Comparing antibody Fv variants against a Cro/CI family transcriptional regulator

The target is a Cro/CI family transcriptional regulator from Anaerofustis.

Target sequence, possibly a single domain of the protein: MKIIRKGGVKMQLRDSLNRRIVELCDERGLSINKLANMSAIPPTTVYSMFDGKCGNPSFKTIKMICDSLDMDIKDFFDSELFINLEKGFK

Starting Fv, with each chain numbered sequentially: VH: EVQLVQSGAEVKKPGESLKISCKGSGYDFTKQKIGWVRQMPGKGLEWMGYIFPGINFARYSEKFKVQVTISADKSISTAYLQWSSLKASDTAMYYCARRGDSVEGRRSLSVWGQGTLVTVSS VL: DIVMTQTPLSLSVTPGQPASISCRSSQSLVNIAGDNMLHWYLQKPGQSPQLLIYEASNRASGVPDRFSGSGSGTDFTLKISRVEAEDVGVYYCMQTRQLPFTFGQGTKVEIK

Predicted complex (target, then binder):
């Protein structure tokens, strides 16, 4: 599959995780708030989650989202969003 | 009060570039998607795509994916729709629209800009 | 893409009489949470579209109760119990069940 990447900039893991959550919402006709409610994610967490300042969602949070969507964890990560991420060490 | 205010009408020639704007106010710009909707003269509404400014994530209808670029500048709460080379068939009214407040119409388009008329003619 | 088909495409109504507009989708608009991702808009002459009904049956803030929505799955209806002069314009249904979001062709409502 041909992927268009501007300037070769590698994605931060946080950005890819948040974009993947948005993709899953788009596919399933869910608002982000609705998915969060289904996944028992606190409303205050949702409010700050997508402002560009929050840290990574926890792996537990990702598992809870996958459970509410009846999907395997591997399928959450089955996306071009996770190819060529910036290395975790700085 | 939540508002979307669009840039003014444009008269352009084929082949010219154009960038129109949509400024949001009265809410946290980073937390809401802004969509773009086209209405060709005398025709219905067509959804073009959206930008989620907080994570700089744009998604497009396949029909428009290669024709336009959707972007945003969070520092001035402004979304953009732009063409690198206009065609006469791009003549239309263009609306930006935002999802409603968190308690109503979360995926509906409840706040609309006033529209930007783009006319492309020789 | 999900095709949205509105009927009728044009409607001429005597003031004070009811009006009904149908919207049919090529696929179910029900999401896994059980919500119908179907919305109704009115575009009055020379104006931007305005939201009337969201998620099939919920009136948006400030919308008069003479407007009601019903239906589920693939068949939806917008009803105006008593049409007033200010209700003239083009009515659109829109689905947000999946990308790309798609609109019906529109129903023009006029006063006769």
């Amino acid at each position: 599959m041909k992927i268009i990447r501007k300037g070769g900039v590698k994605m931060q893991l946080r950005d890819s995780l948040n974009r993947r959550i948005v993709e899953l919402c788009d596919e399933r006709g869910l608002s982000i708030n609705k998915l969060a409610n289904m996944s028992a994610i606190p409303p205050t967490t949702v409010y700050s989650m997508f402002d560009g300042k929050c840290g990574n969602p926890s792996f537990k949070t990702i598992k809870m989202i996958c459970d509410s969507l009846d999907m395997d964890i591997k399928d959450f990560f089955d996306s071009e969003l996770f190819i060529n991420l910036e290395k975790g060490f700085k | 009060e939540v508002q979307l205010v669009q840039s003014g009408a444009e008269v352009k020639k084929p082949g010219e570039s154009l960038k129109i704007s949509c400024k949001g106010s009265g809410y946290d710009f980073t937390k809401q998607k802004i969509g773009w909707v086209r209405q060709m003269p005398g025709k219905g509404l067509e959804w073009m795509g959206y930008i989620f400014p907080g994570i700089n994530f744009a998604r497009y209808s396949e029909k428009f994916k290669v024709q336009v670029t959707i972007s945003a500048d969070k520092s001035i709460s402004t979304a953009y729709l732009q063409w690198s080379s206009l065609k006469a068939s791009d003549t239309a009214m263009y609306y930006c629209a935002r999802r409603g407040d968190s308690v109503e119409g979360r995926r509906s388009l409840s706040v609309w800009g006033q529209g930007t008329l783009v006319t492309v003619s020789s | 893409d999900i095709v949205m088909t509105q009927t009728p495409l044009s409607l001429s109504v005597t003031p004070g009489q009811p009006a009904s507009i149908s919207c049919r989708s090529s696929q179910s608009l029900v999401n896994i949470a059980g919500d119908n991702m179907l919305h109704w808009y009115l575009q009055k002459p020379g104006q931007s579209p305005q939201l009337l009904i969201y998620e099939a049956s919920n009136r948006a803030s400030g919308v008069p109760d003479r407007f009601s929505g019903s239906g589920s799955g693939t068949d939806f209806t917008l009803k105006i119990s008593r049409v007033e002069a200010e209700d003239v314009g083009v009515y659109y249904c829109m689905q947000t069940r999946q990308l790309p979001f798609t609109f019906g062709q529109g129903t023009k409502v006029e006063i006769k």

All structures and outcomes here are computational predictions, judged at the binding interface rather than measured.

Candidate 1. The VL D35G variant's predicted binding falls far short of the starting design's. VL Asp35, in CDR-L1, forms a salt bridge with Lys34 on a target helix. Glycine has no side chain to pair with that lysine, and the variant cannot be placed reliably on the target. Loss of the charge pair is a likely cause.

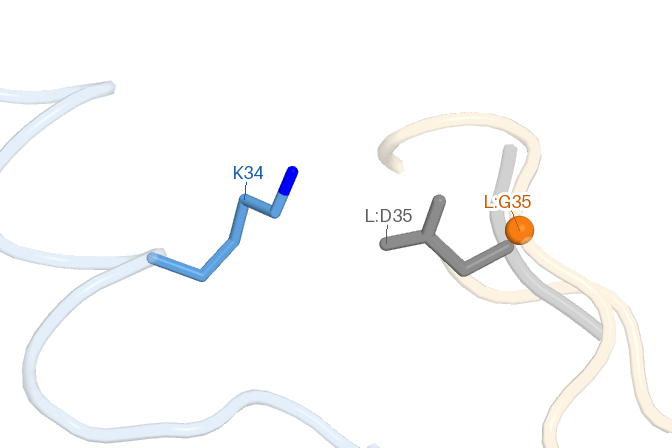
VL D35G overlaid on the earlier design's pose near target Lys34, with the old residue in gray, the new one in orange and the target in blue. Only one of the repeated predictions is pictured each time, with dashes for its possible hydrogen bonds; the text counts only contacts that most of the models share.

Candidate 2. Modeling suggests that VL D35L greatly loosens binding relative to the starting design. Leucine is close to aspartate in size but offers no charge to target Lys34, and again no dependable binding arrangement emerges. Since neither a tiny nor a hydrophobic replacement serves, the carboxylate is probably what matters. VL Asp35 stays.

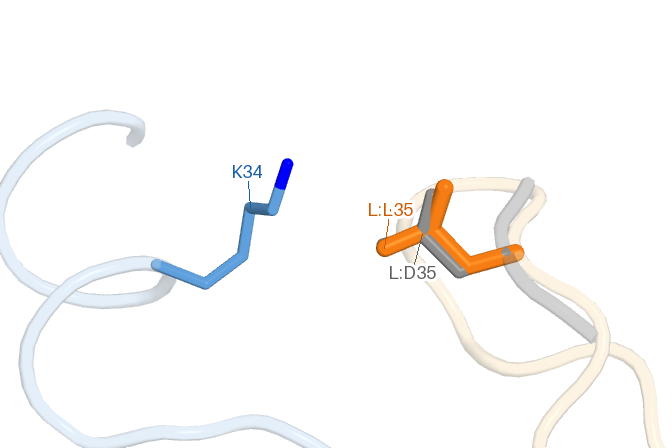
VL D35L overlaid on the earlier design's pose, beside target Lys34.

Candidate 3. Predicted affinity after VH G54I is improved over the starting design. In CDR-H2, the glycine only grazes target Phe50, whereas isoleucine rests against both Phe50 and Asp51, plausibly filling unused space beside the aromatic ring. Other contacts shift too. VH Arg59 reaches target Glu23, VH Asp101 meets target Ser31, and VH Arg99 replaces VH Lys33 in a salt bridge with target Asp26, while VH Ile55 loses a backbone hydrogen bond to target Arg19. This becomes the best design so far, and VH Ile54 is carried forward.

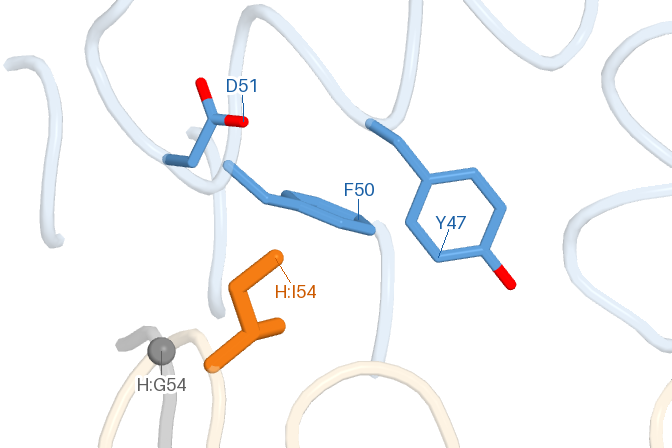
VH G54I with target Tyr47, Phe50 and Asp51.

Candidate 4. The VL N31R variant is predicted to underperform the best design so far by a wide margin. VL Asn31, in CDR-L1, lies against Gly29 in a target loop and hydrogen-bonds to its backbone. With arginine, the position of the Fv on the target becomes uncertain. A long, charged side chain may not fit where a short amide approaches the backbone so closely, and the mutation is dropped.

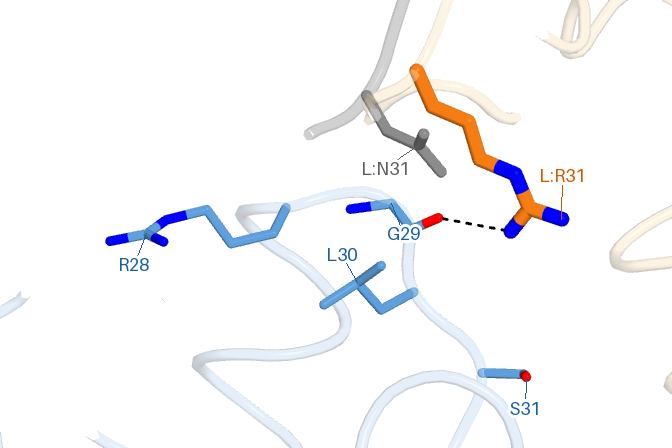
VL N31R with target Arg28, Gly29, Leu30 and Ser31.

Candidate 5. The modeled complex suggests that VH F57Y leaves binding about level with the best design so far. VH Phe57, in CDR-H2, lies across Arg19, Val22 and Glu23 on one face of a target helix. Tyrosine keeps the first two contacts and forms a hydrogen bond with Glu23. That bond may only repay the cost of taking the polar groups away from water. Phenylalanine is retained.

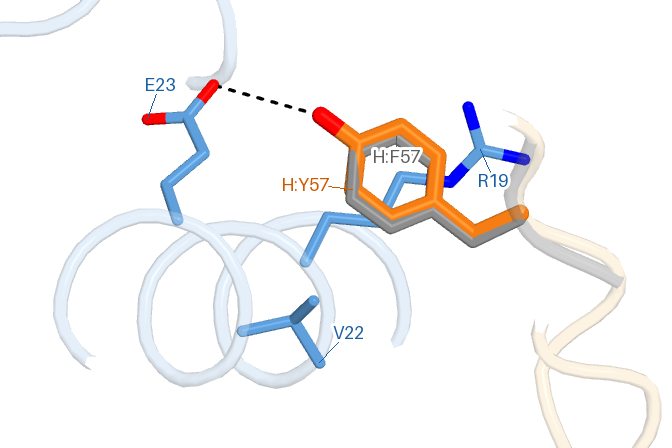
VH F57Y with target Arg19, Val22 and Glu23.

Candidate 6. Computed affinity after VH F52L is reduced from that of the best design so far. The ring of VH Phe52, in CDR-H2, sits on a hydrophobic patch formed by target Val22, Ile32 and Phe50. Leucine is also hydrophobic, but only brushes these three residues. VH Lys33 and VH Arg59 gain contacts with target Asp26, evidently without making up the difference. The patch seems to need the reach and breadth of the ring, so VH Phe52 stays.

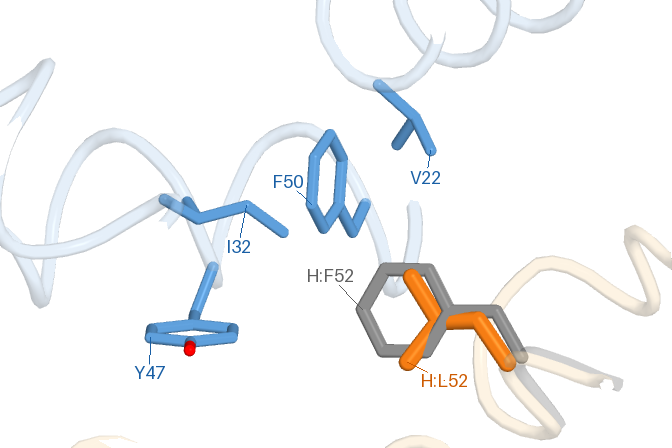
VH F52L with target Val22, Ile32, Tyr47 and Phe50.

Candidate 7. The VH F57V variant's predicted binding trails that of the best design so far. Of the three target residues under the phenylalanine, valine keeps Arg19 and gives up Val22 and Glu23. The backbone hydrogen bond from VH Asn56 to target Arg19 also disappears, and VH Arg59 trades target Glu23 for Met1. Given that tyrosine is tolerated, this position appears to need a side chain large enough to span a turn of the helix. Valine is not adopted.

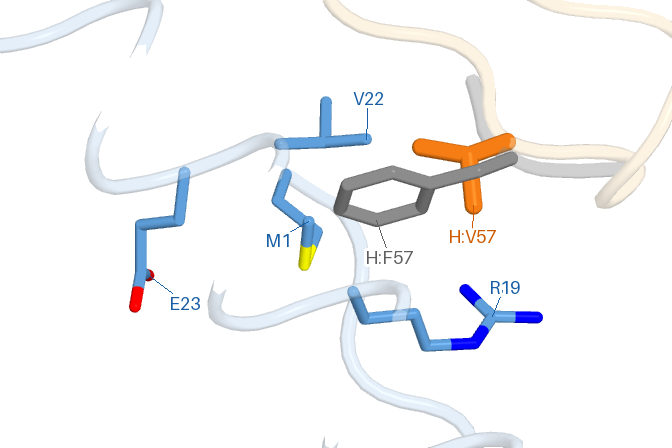
VH F57V with target Met1, Arg19, Val22 and Glu23.

Candidate 8. In the modeled complex, VL N31V loosens binding compared with the best design so far. Valine still touches target Gly29, but its side chain cannot make the asparagine's hydrogen bond. Its neighbors lose contacts as well: VL Ile32 with target Leu30 and Met38, and VL Ala33 with target Lys34. Together with the arginine result, this suggests that a compact amide helps seat CDR-L1 against the target. VL Asn31 is kept.

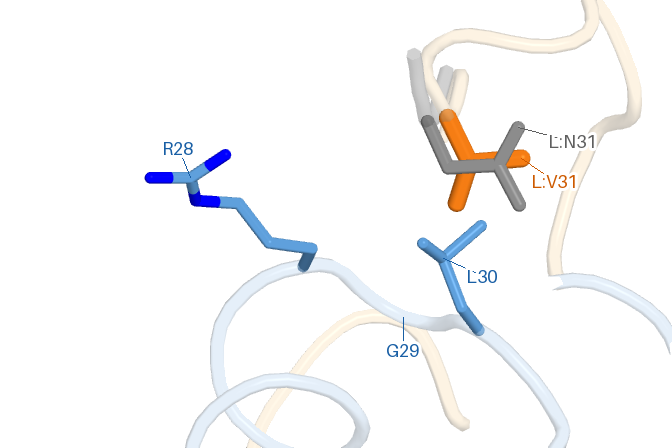
VL N31V with target Arg28, Gly29 and Leu30.

Candidate 9. Expected affinity after VH N56F is essentially unchanged from the best design so far. This CDR-H2 residue hydrogen-bonds to target Arg19 through its own backbone, and phenylalanine preserves that bond. VH Arg59 also picks up a contact with target Met1. A main-chain interaction can survive a very different side chain, which probably explains the tolerance. With no clear gain, VH Asn56 remains.

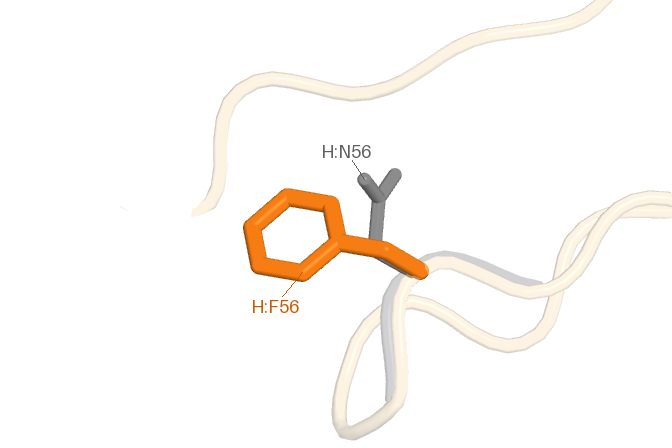
VH N56F, with no target residue near enough to be drawn.

Candidate 10. The VH I54Y variant underperforms the best design so far in predicted binding. Tyrosine lies against target Phe50 and Asp51, as isoleucine does, and VH Ile55 even regains its backbone hydrogen bond to target Arg19. The contacts therefore do not explain the decline, although the long, flat ring may fit the space less well. VH Ile54 stays.

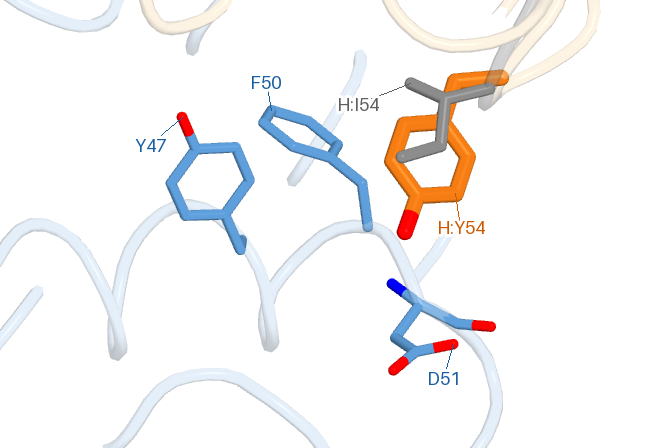
VH I54Y with target Tyr47, Phe50 and Asp51.

Candidate 11. The modeled complex points to much looser binding with VH I55T than with the best design so far. VH Ile55, in CDR-H2, nestles among target Asn18, Arg19 and Phe50. Threonine keeps only the packing against Phe50, though its backbone hydrogen-bonds to Arg19, and VH Arg59 loses touch with target Glu23. The smaller, more polar side chain probably sacrifices nonpolar contact that one hydrogen bond cannot replace. Isoleucine is retained.

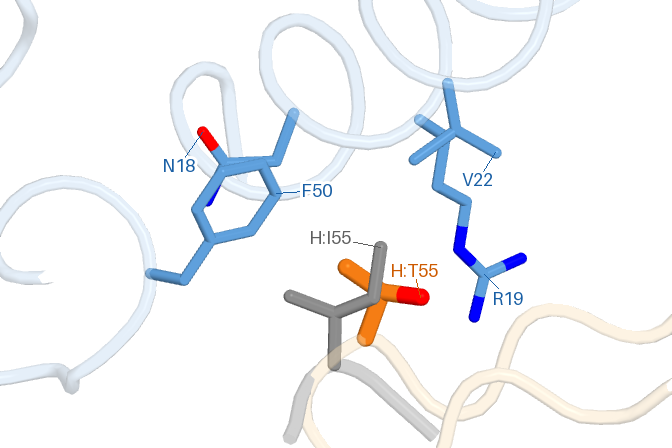
VH I55T with target Asn18, Arg19, Val22 and Phe50.

Candidate 12. Predicted affinity after VH R99I is improved over the best design so far. VH Arg99, in CDR-H3, forms a salt bridge with target Asp26, whereas isoleucine makes no lasting contact with the target, so the benefit seems indirect. VH Lys33 recovers its own salt bridge with target Asp26, and VH Asp101 exchanges its contact with target Ser31 for a hydrogen bond to the backbone of target Asn33. Removing the arginine may ease the crowding of positive charges around one aspartate and let CDR-H3 settle differently. The best design so far now carries both VH G54I and VH R99I.

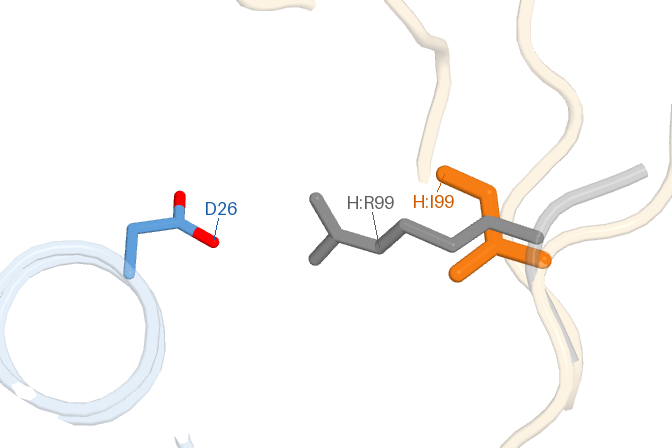
VH R99I with target Asp26.

Candidate 13. The VL I32R variant's predicted binding parallels that of the best design so far. VL Ile32, in CDR-L1, touches the hydrophobic target residues Leu30, Met38 and Leu69. Arginine keeps Leu30 and Leu69, presumably through its aliphatic stem, but loses Met38. It adds packing and a backbone-to-backbone hydrogen bond with target Arg28, plus a hydrogen bond to the backbone of target Ser68. Gains and losses appear to cancel, and the mutation is not carried forward.

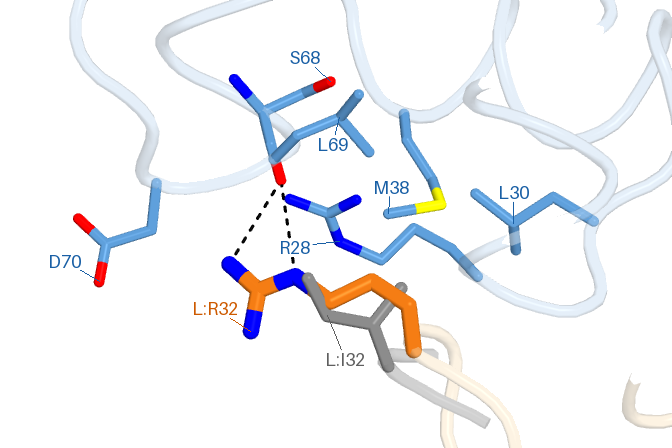
VL I32R with target Arg28, Leu30, Met38, Ser68, Leu69 and Asp70.

Candidate 14. Modeling suggests that VH I54T loosens binding relative to the best design so far. Threonine still meets target Phe50 and Asp51, but the adjacent VH Ile55 loses a contact with target Val22. Threonine branches as isoleucine does, yet presents less nonpolar surface. With glycine and tyrosine also ranking below isoleucine, the position seems to prefer a medium-sized aliphatic side chain. VH Ile54 is kept.

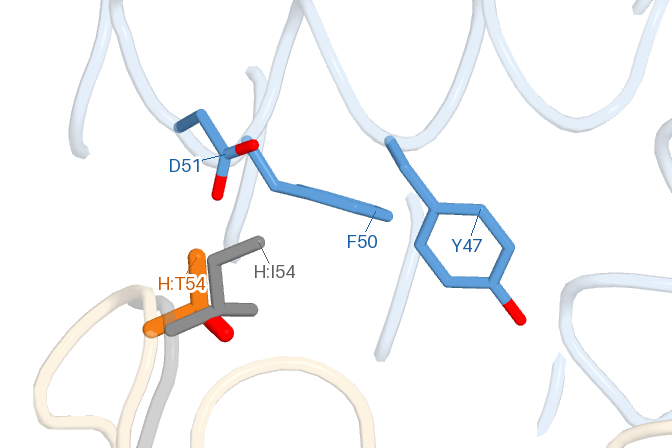
VH I54T with target Tyr47, Phe50 and Asp51.

Candidate 15. Computed affinity after VH Q32Y is about the same as for the best design so far. Although the position lies in CDR-H1, neither glutamine nor tyrosine engages the target consistently. The added ring likely has no target surface within reach, and VH Gln32 stays.

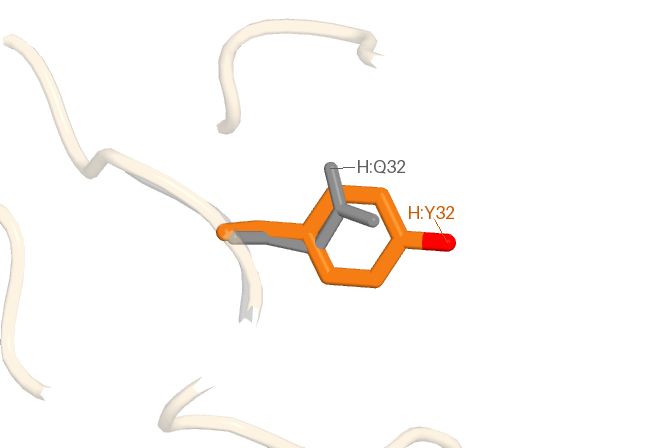
VH Q32Y, with no target residue close enough to appear.

Candidate 16. The VH R106N variant's predicted binding roughly matches that of the best design so far. VH Arg106, in CDR-H3, sits near the similarly charged target Lys34. Asparagine removes that pairing and hydrogen-bonds to target Ser31. Both changes look favorable, so the contacts alone do not account for the level result; water may already screen much of the repulsion. The mutation is not adopted.

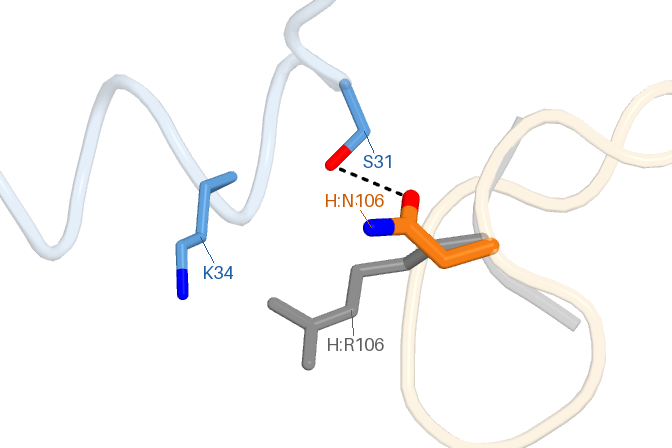
VH R106N with target Ser31 and Lys34.

The best design overall is candidate 12, which combines VH G54I with VH R99I and is predicted to bind far better than the starting Fv, in a confidently modeled interface.

Final sequence: VH: EVQLVQSGAEVKKPGESLKISCKGSGYDFTKQKIGWVRQMPGKGLEWMGYIFPIINFARYSEKFKVQVTISADKSISTAYLQWSSLKASDTAMYYCARIGDSVEGRRSLSVWGQGTLVTVSS VL: DIVMTQTPLSLSVTPGQPASISCRSSQSLVNIAGDNMLHWYLQKPGQSPQLLIYEASNRASGVPDRFSGSGSGTDFTLKISRVEAEDVGVYYCMQTRQLPFTFGQGTKVEIK

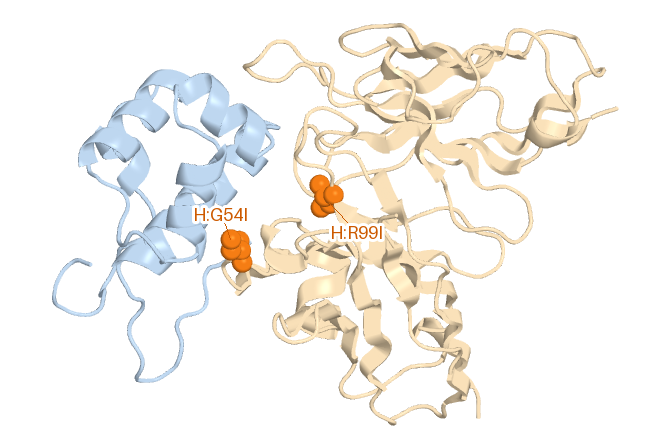
The whole final complex, with the target in pale blue, the Fv in pale orange and the changed side chains, VH Ile54 and VH Ile99, as orange spheres.

Against this target, the predictions favor a hydrophobic CDR-H2 fitted to the helical surface around target Arg19, Val22, Ile32 and Phe50. That means phenylalanine at VH 52, isoleucine at VH 54 and VH 55, and either phenylalanine or tyrosine at VH 57. The smaller replacements tried at these positions all lower predicted affinity, as does the bulkier tyrosine at VH 54. In CDR-L1, the predictions favor short polar side chains: VL Asn31 for the backbone of target Gly29, and VL Asp35 for the charge of target Lys34. Replacements that give up either interaction are the ones to avoid.

Target Asp26 is a polar hub in the final model, met by VH Lys33, Tyr50, Arg59 and Arg107, although none of these is itself mutated here. The predictions favor an uncharged isoleucine at VH 99 over another arginine directed at the same aspartate. VH 32, VH 56, VH 106 and VL 32 each tolerate the one alternative tried, and across the series a new hydrogen bond is not in itself enough to raise predicted affinity.